The target is a glutaredoxin family protein from an Actinomycetales bacterium, and the sequence used may be just one domain of it.

Target sequence: MVDESATQDAAAGEDVRIVLYTREDCHLCDVAFAIVEQVSLETGDEFIAVDIDYYPELRERFSDDVPVLAVDGRLVARWRFTAEMLRAALGRE

Starting binder, a helical minibinder of 79 residues: PEKLLRGLIRMIEENVSPEDAERVLRALEEVVENPDSDEAVERFIEAFRGAKGVSEDATLTRLVVFDVLVRRLRAEAHQ

The predicted pose of the binder on its target:
Amino acid sequence: MVDESATQDAAAGEDVRIVLYTREDCHLCDVAFAIVEQVSLETGDEFIAVDIDYYPELRERFSDDVPVLAVDGRLVARWRFTAEMLRAALGRE
Amino acid sequence: PEKLLRGLIRMIEENVSPEDAERVLRALEEVVENPDSDEAVERFIEAFRGAKGVSEDATLTRLVVFDVLVRRLRAEAHQ
């Protein structure tokens, strides 16, 4: 019976809002993925992780920048960021 | 694919000028209705790359999300 309000909250938090640009053999990317996964589970905002090496434009643009965090299509951070920074970008403090 | 679609709509509305957002979203709707149409996909990409107020980095992220969305819609259509 998590009816109207709980259902509304779930719908509001179900969108894919987070894109994490990564590549293989990248320790900072592994750390970033764990942060994104933790926040995603907490807030319900969904993410996708994108291996930049599968997209020539991304490889060209982000090879020196991975991991790159984008929220709602905006680049928010690169290399290192905290769960608090990601929650703030999502508006979930 | 609904979560991806809603996410992409949000990215468009927040990062594209209001004048262009309506046009881009209509092109997106055509892709959703006709996911196998390469012409619909191309029209979306052209509309989106021509939209005002869009940074290059924001464009790349939304095109990636769009690519993932199209792939999932096409997979669903063929099940």

The site spanned the target's acidic E14 and D15, a loop carrying D72 and G73, strand residues including V19, Y21, I48 and V50, and the stretch from Y55 to R61. The binder met it mainly with helices 1 and 4. All structures and binding effects described here were predicted by computation, and none was measured. A script chose the mutations, and mutated positions always refer to the binder.

## Variant 1

The first variant changed K to Q at position 3, R to D at position 6, R to Q at position 10 and L to Y at position 60. The three basic residues had formed salt bridges with the target: K3 with E46, R6 with E14 and D15, and R10 with D15. L60 had rested against the target's E57, L58 and R61.

It scored far below the starting design and could not be placed reliably on the target. Removing positive charge opposite an acidic patch was a plausible cause, though no mutation could be blamed individually.

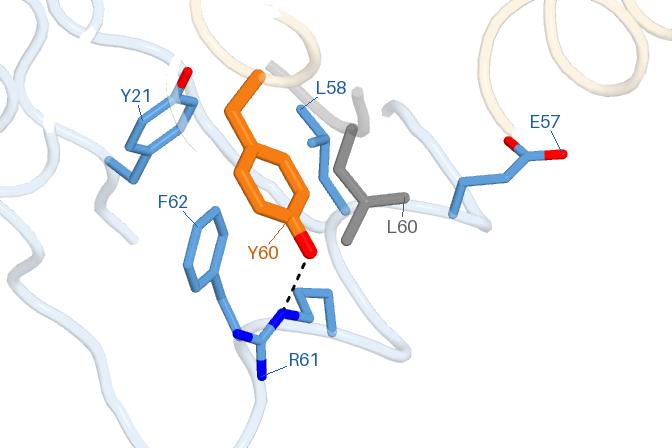
L to Y at position 60 near target E57, L58 and R61, with the old side chain gray, the new one orange and target residues blue. These views use one predicted model apiece and draw its polar contacts as dashes; some don't hold up in repeat predictions, and the text doesn't count them.

## Variant 2

Two mutations came together: K to H at position 3 and D to Y at position 67. Besides pairing with E46, K3 had made a backbone hydrogen bond to the target's V16, while D67 had hydrogen-bonded to the target's Y55.

The result was a large predicted loss, with no dependable binding position. Histidine is shorter than lysine and mostly uncharged, so it may have failed to hold E46, and tyrosine may have been too bulky beside Y55.

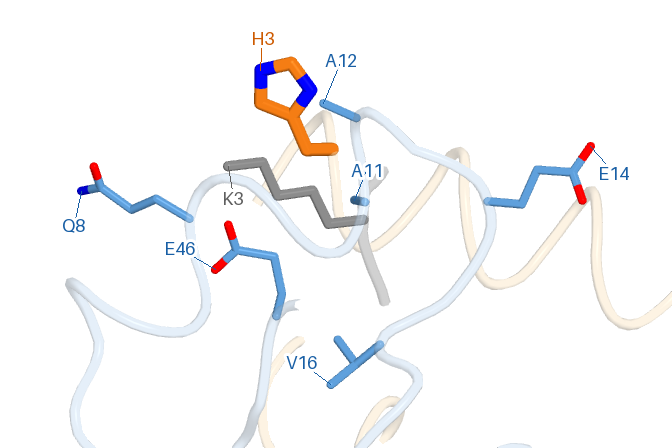
K to H at position 3, with target E14, V16 and E46.

## Variant 3

The only mutation was E to Q at position 29, a helix 2 residue that had made no consistent contact with the target.

This variant scored far below the starting design, and its placement was uncertain. The contacts did not explain this, a reason for caution in interpreting other variants that lost their placement.

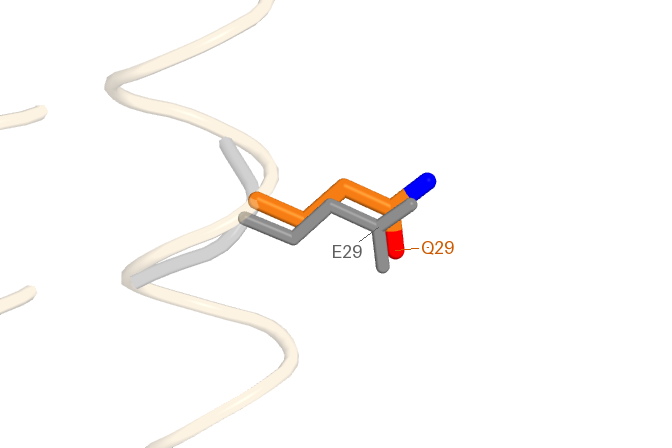
E to Q at position 29, overlaid on the earlier pose, with no target residue close enough to draw.

## Variant 4

This variant combined R to H at position 6, G to I at position 7, M to Y at position 11 and D to S at position 57. On the target, R6 had paired with E14 and D15, G7 had grazed D15 and V16, M11 had lain against R17, D72 and G73, and D57 had formed a salt bridge with R61.

A large predicted loss followed, and no reliable complex emerged. Lost charge pairing or crowding from the larger residues at positions 7 and 11 could each have contributed.

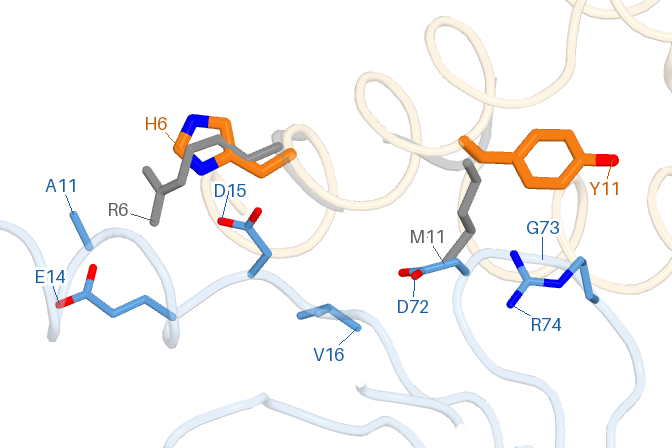
M to Y at position 11 and R to H at position 6, overlaid on the earlier pose near target E14, D15 and D72.

## Variant 5

A single mutation, N to Q at position 15, lengthened a helix 1 side chain that had hydrogen-bonded to the backbone of the target's D72.

It scored above the starting design and became the best design so far. Q15 only brushed the target's R74, but the binder's R62 gained hydrogen bonds to the backbone of D72 and G73. The benefit may therefore have been indirect, arising from a slightly different fit around that loop.

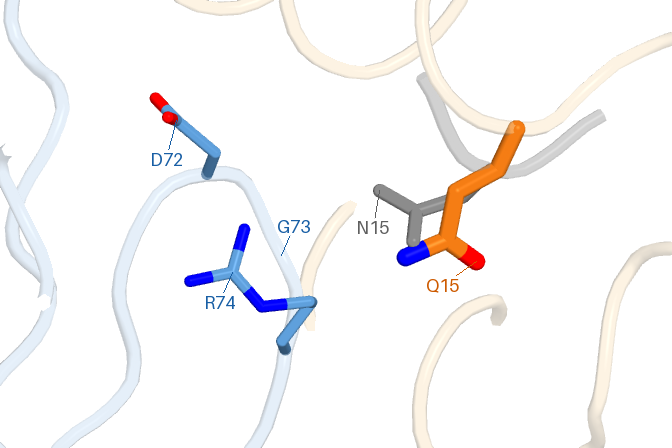
N to Q at position 15, with target D72, G73 and R74.

## Variant 6

The mutations were L to F at position 4, R to H at position 6, E to N at position 14 and D to Q at position 57. L4 had touched the target's V16 and I48, and E14 had sat near the like-charged D72. R6 and D57 had formed salt bridges with the target's D15 and R61, respectively.

The variant fell far below the best design so far, without a trustworthy placement. Any relief of repulsion at position 14 may have been outweighed by the lost charge pairs or the bulkier phenylalanine.

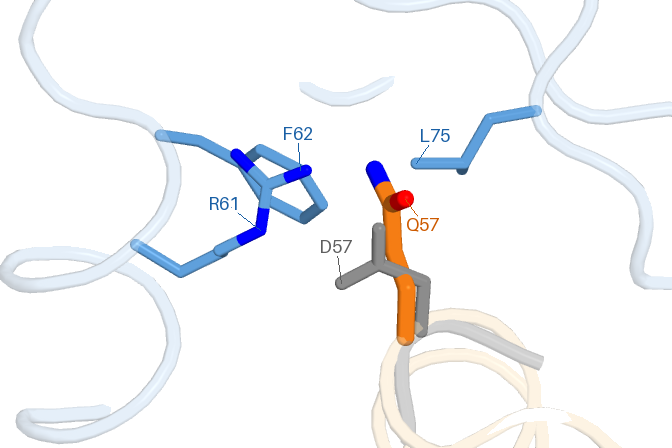
D to Q at position 57, overlaid on the earlier pose beside target R61, F62 and L75.

## Variant 7

Here the binder changed R to K at position 6, A to S at position 58, L to H at position 60 and D to L at position 67. On the target, R6 had paired with D15, A58 had skimmed G73, L60 had leaned on E57, L58 and R61, and D67 had hydrogen-bonded to Y55.

The predicted loss was large and the binding position unresolved. Lysine preserved the charge at position 6, so suspicion fell more on the polar histidine facing L58 and on a leucine unable to hydrogen-bond to Y55.

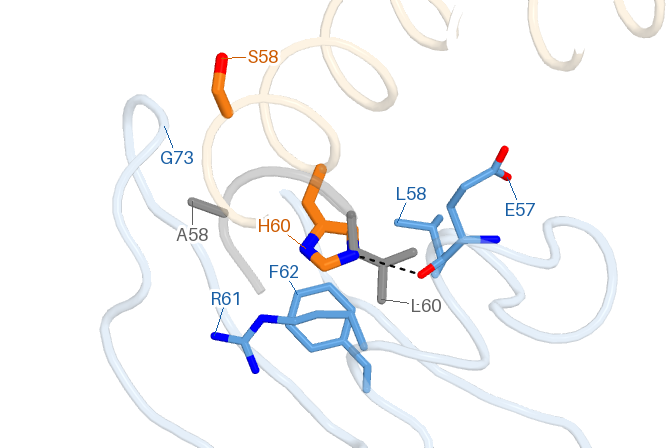
L to H at position 60 and A to S at position 58, with target E57, L58, R61 and G73.

## Variant 8

This variant introduced M to S at position 11, S to P at position 17, N to D at position 34 and A to V at position 51. M11 had touched the target's R17, D72 and G73, whereas the other three sat in loops without lasting target contacts.

The set gave a predicted gain, and all four mutations were carried forward. S11 touched only D72, the binder's T61 settled against the target's Y21, and the binder's R62 lost its hydrogen bond to G73. The loop residues still made no steady contact. They might have steadied the binder's fold, but the source of the gain was not isolated.

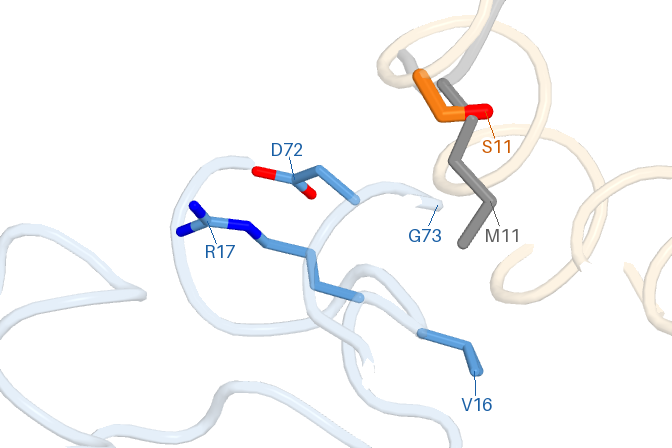
M to S at position 11, with target R17, D72 and G73.

## Variant 9

The lone mutation was D to W at position 57. The aspartate had formed a salt bridge with the target's R61 and touched F62 and L75.

Tryptophan scored far below the best design so far. It reached the target's F62, D65, V68 and L75, but the salt bridge disappeared. The binder's T61 also lost its hydrogen bond to Y21 and its contacts with V19 and G73. The large ring probably disturbed the seating of helix 4, costing more than its new hydrophobic contacts returned.

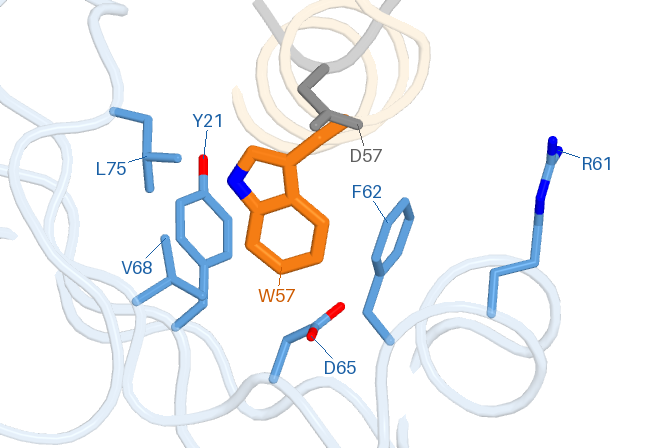
D to W at position 57, with target R61, F62, D65, V68 and L75.

## Variant 10

Four positions changed: K to V at position 3, R to L at position 6, Q to N at position 15 and R to V at position 72. K3 and R6 had paired with the target's E46, E14 and D15. Q15 and R72 had only lightly touched the target's R74 and I48, respectively.

This brought a large predicted loss and no credible placement. Hydrophobic side chains at positions 3 and 6 would leave the acidic patch without partners, a likely though unisolated cause.

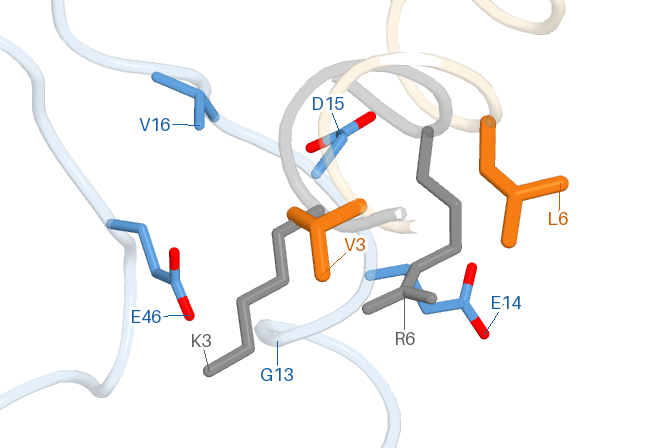
K to V at position 3 and R to L at position 6, with target E14, D15 and E46.

## Variant 11

The variant carried K to N at position 3, S to R at position 11, R to N at position 62 and D to Y at position 67. On the target, K3 had paired with E46, S11 had touched D72, R62 had hydrogen-bonded to the D72 backbone, and D67 to Y55.

It scored far below the best design so far, and the binder shifted. N3 made a hydrogen bond to E46, N62 lost steady contact, and Y67 touched the target's V2 and Y55 without the hydrogen bond. R11 paired with D15 while the binder's R6 lost that partner, suggesting that the added arginine competed for an existing interaction.

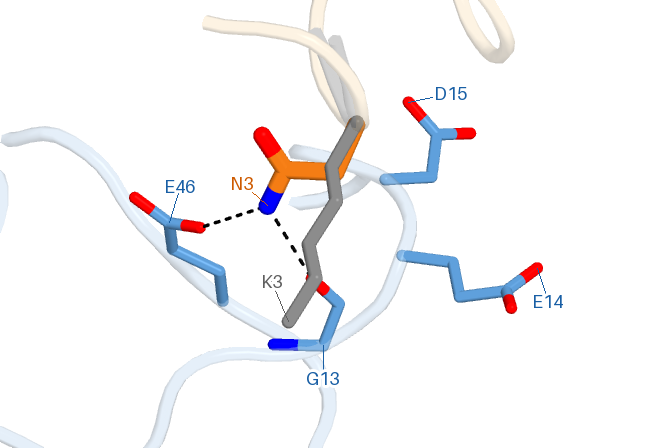
K to N at position 3 near target E14, D15 and E46, with the old binder overlaid on the new pose.

## Variant 12

Helix 4 received E to Q at position 56 and L to Y at position 60. E56 had had no regular partner, while L60 had lain against the target's E57 and L58.

The pair produced a large predicted loss. Q56 touched the target's R61, and Y60 met E57 and R61 but no longer L58. Losing that leucine-to-leucine contact was a reasonable explanation, consistent with the earlier aromatic replacements at position 60, although none was tested alone.

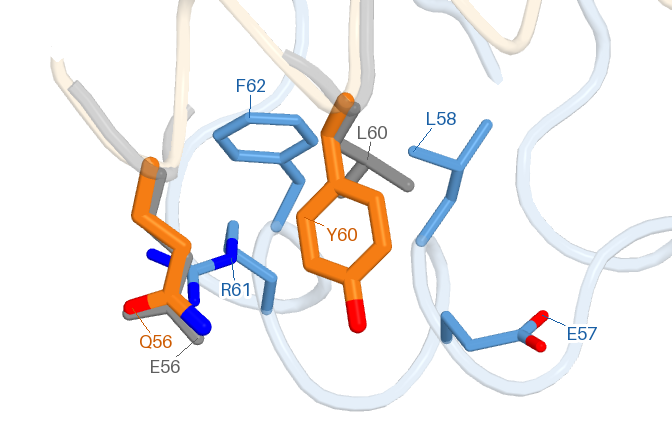
L to Y at position 60 and E to Q at position 56, with target E57, L58 and R61.

## Variant 13

The mutations were E to L at position 14 and R to I at position 62. E14 had formed a salt bridge with the target's R74 but lay close to the negative D72. R62 had hydrogen-bonded to the D72 backbone and touched G73.

The variant scored far above the best design so far and replaced it. L14 rested against D72, and I62 had no steady contact. The binder's S11 gained hydrogen bonds to the backbone of D72 and G73, and Q15 to that of D72, although R10 lost its salt bridge with the target's D15. Removing the repulsion, the long arginine or both may have let helix 1 fit this loop better.

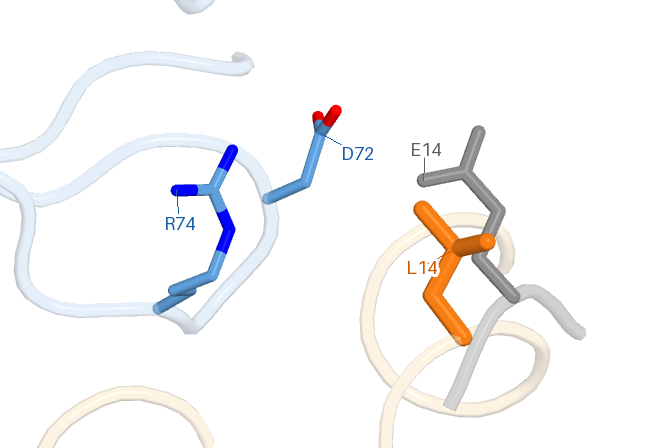
E to L at position 14, with target D72 and R74.

## Variant 14

This variant combined S to M at position 11, G to S at position 50, L to M at position 73 and E to A at position 76. Only S11 had steadily engaged the target, through hydrogen bonds to the D72 and G73 backbone.

The score was about level, and the mutations were not kept. M11 lay against D72 and G73, perhaps compensating for the lost hydrogen bonds, while the other three positions still lacked steady contacts.

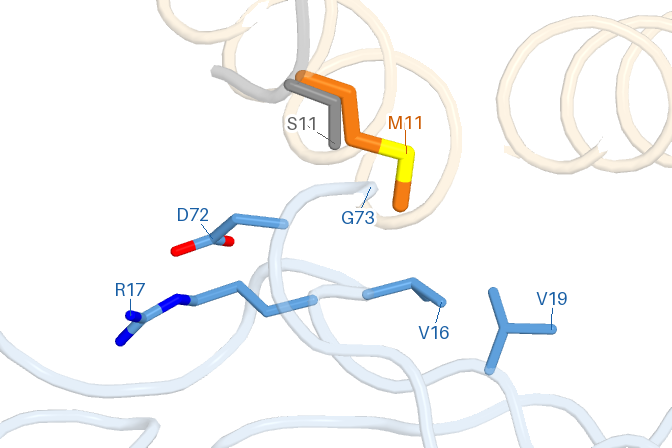
S to M at position 11, with target R17, D72 and G73.

## Variant 15

S to M at position 11 was next made alone, again replacing the serine that bonded to the backbone of the target's D72 and G73.

There was no appreciable predicted change, so serine stayed. Methionine covered the same target residues without hydrogen bonding. Either kind of contact apparently sufficed here, which cast doubt on serine as the source of the gain in variant 8, though the surrounding residues had since changed.

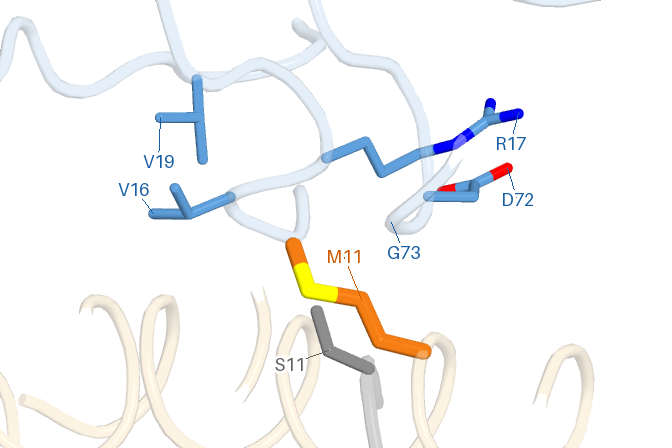
S to M at position 11, with target V19, D72 and G73.

## Variant 16

The mutations were R to M at position 49 and V to L at position 64. R49, on helix 3, had formed a salt bridge with the target's E57. V64 had nestled among the target's Y21, V50, Y55 and L58.

A large predicted loss resulted, with no settled binding position. Methionine could not keep the charge pair, and leucine may have overfilled the space that valine occupied. Either could have been responsible.

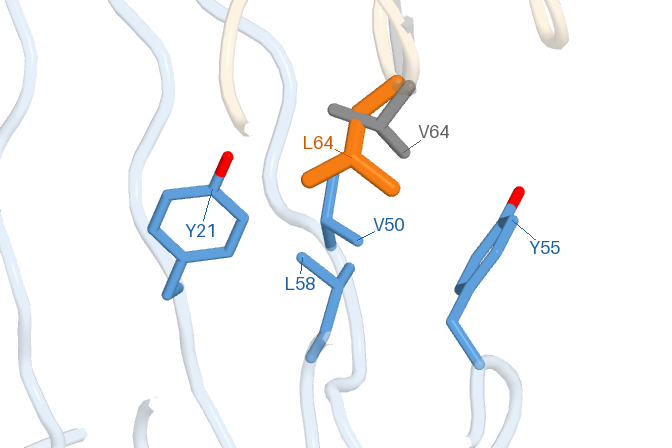
V to L at position 64, overlaid on the earlier pose among target Y21, V50, Y55 and L58.

## Variant 17

This variant changed S to M at position 11, Q to N at position 15, G to D at position 53 and A to L at position 77. S11 and Q15 had both hydrogen-bonded to the backbone of the target's D72 loop. G53 and A77 had made no persistent contact.

It scored about the same as the best design so far and was not adopted. M11 touched the target's R17, D72 and G73, and N15 kept the hydrogen bond to D72. Either amide seemed adequate in this setting, so the earlier advantage of glutamine may have depended on its neighbors.

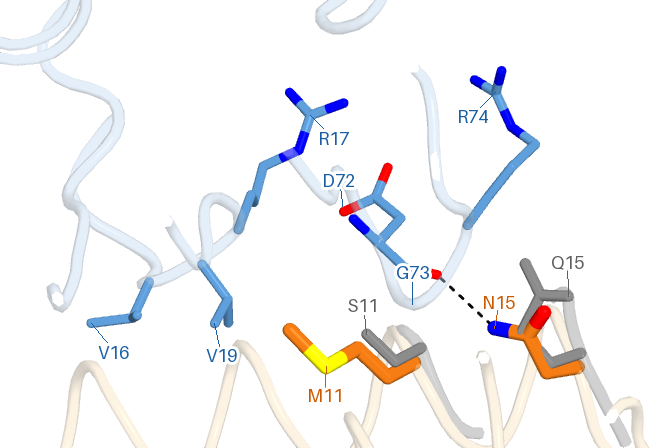
S to M at position 11 and Q to N at position 15, with target D72, G73 and R74.

## The resulting design and the target's preferences

The best design overall was variant 13, which also carried the mutations of variants 5 and 8. It scored far above the starting design, with a confidently modelled interface.

Final sequence: PEKLLRGLIRSIELQVPPEDAERVLRALEEVVEDPDSDEAVERFIEAFRGVKGVSEDATLTILVVFDVLVRRLRAEAHQ

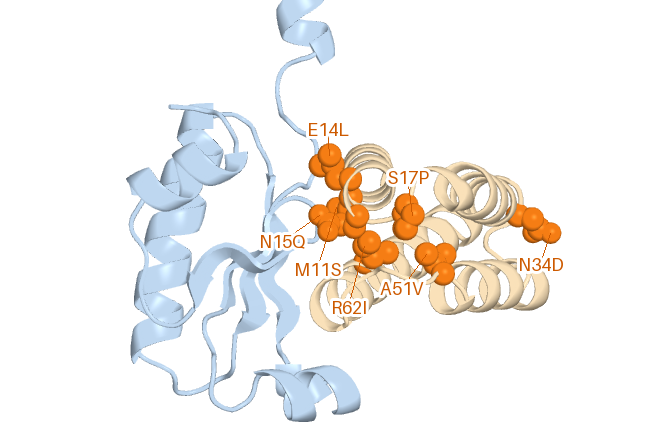
The whole final complex, with the target pale blue, the binder pale orange and side chains that differ from the start as orange spheres.

Along helix 1, the predictions favored positive side chains at binder positions 3, 6 and 10, which ended up paired with the target's E46, D15 and D72, and leucine at position 4 against V16 and I48. Near the target's D72 loop they favored uncharged residues: serine or methionine at position 11, an amide at position 15, and leucine at position 14, introduced together with isoleucine at position 62.

Along helix 4, they favored modestly sized binder residues: L60 against the target's L58, T61 hydrogen-bonded to Y21, and V64 among Y21, V50, Y55 and L58. Polar contacts flanked this core, with binder R49, D57 and D67 meeting target E57, R61 and Y55, respectively.

The clearest thing to avoid was tryptophan at position 57, a large predicted loss on its own. Inferred only from combined mutations, the predictions also argued against stripping positive charge from positions 3, 6 and 49, keeping an acid at position 14, and putting bulkier side chains at positions 60, 64 and 67.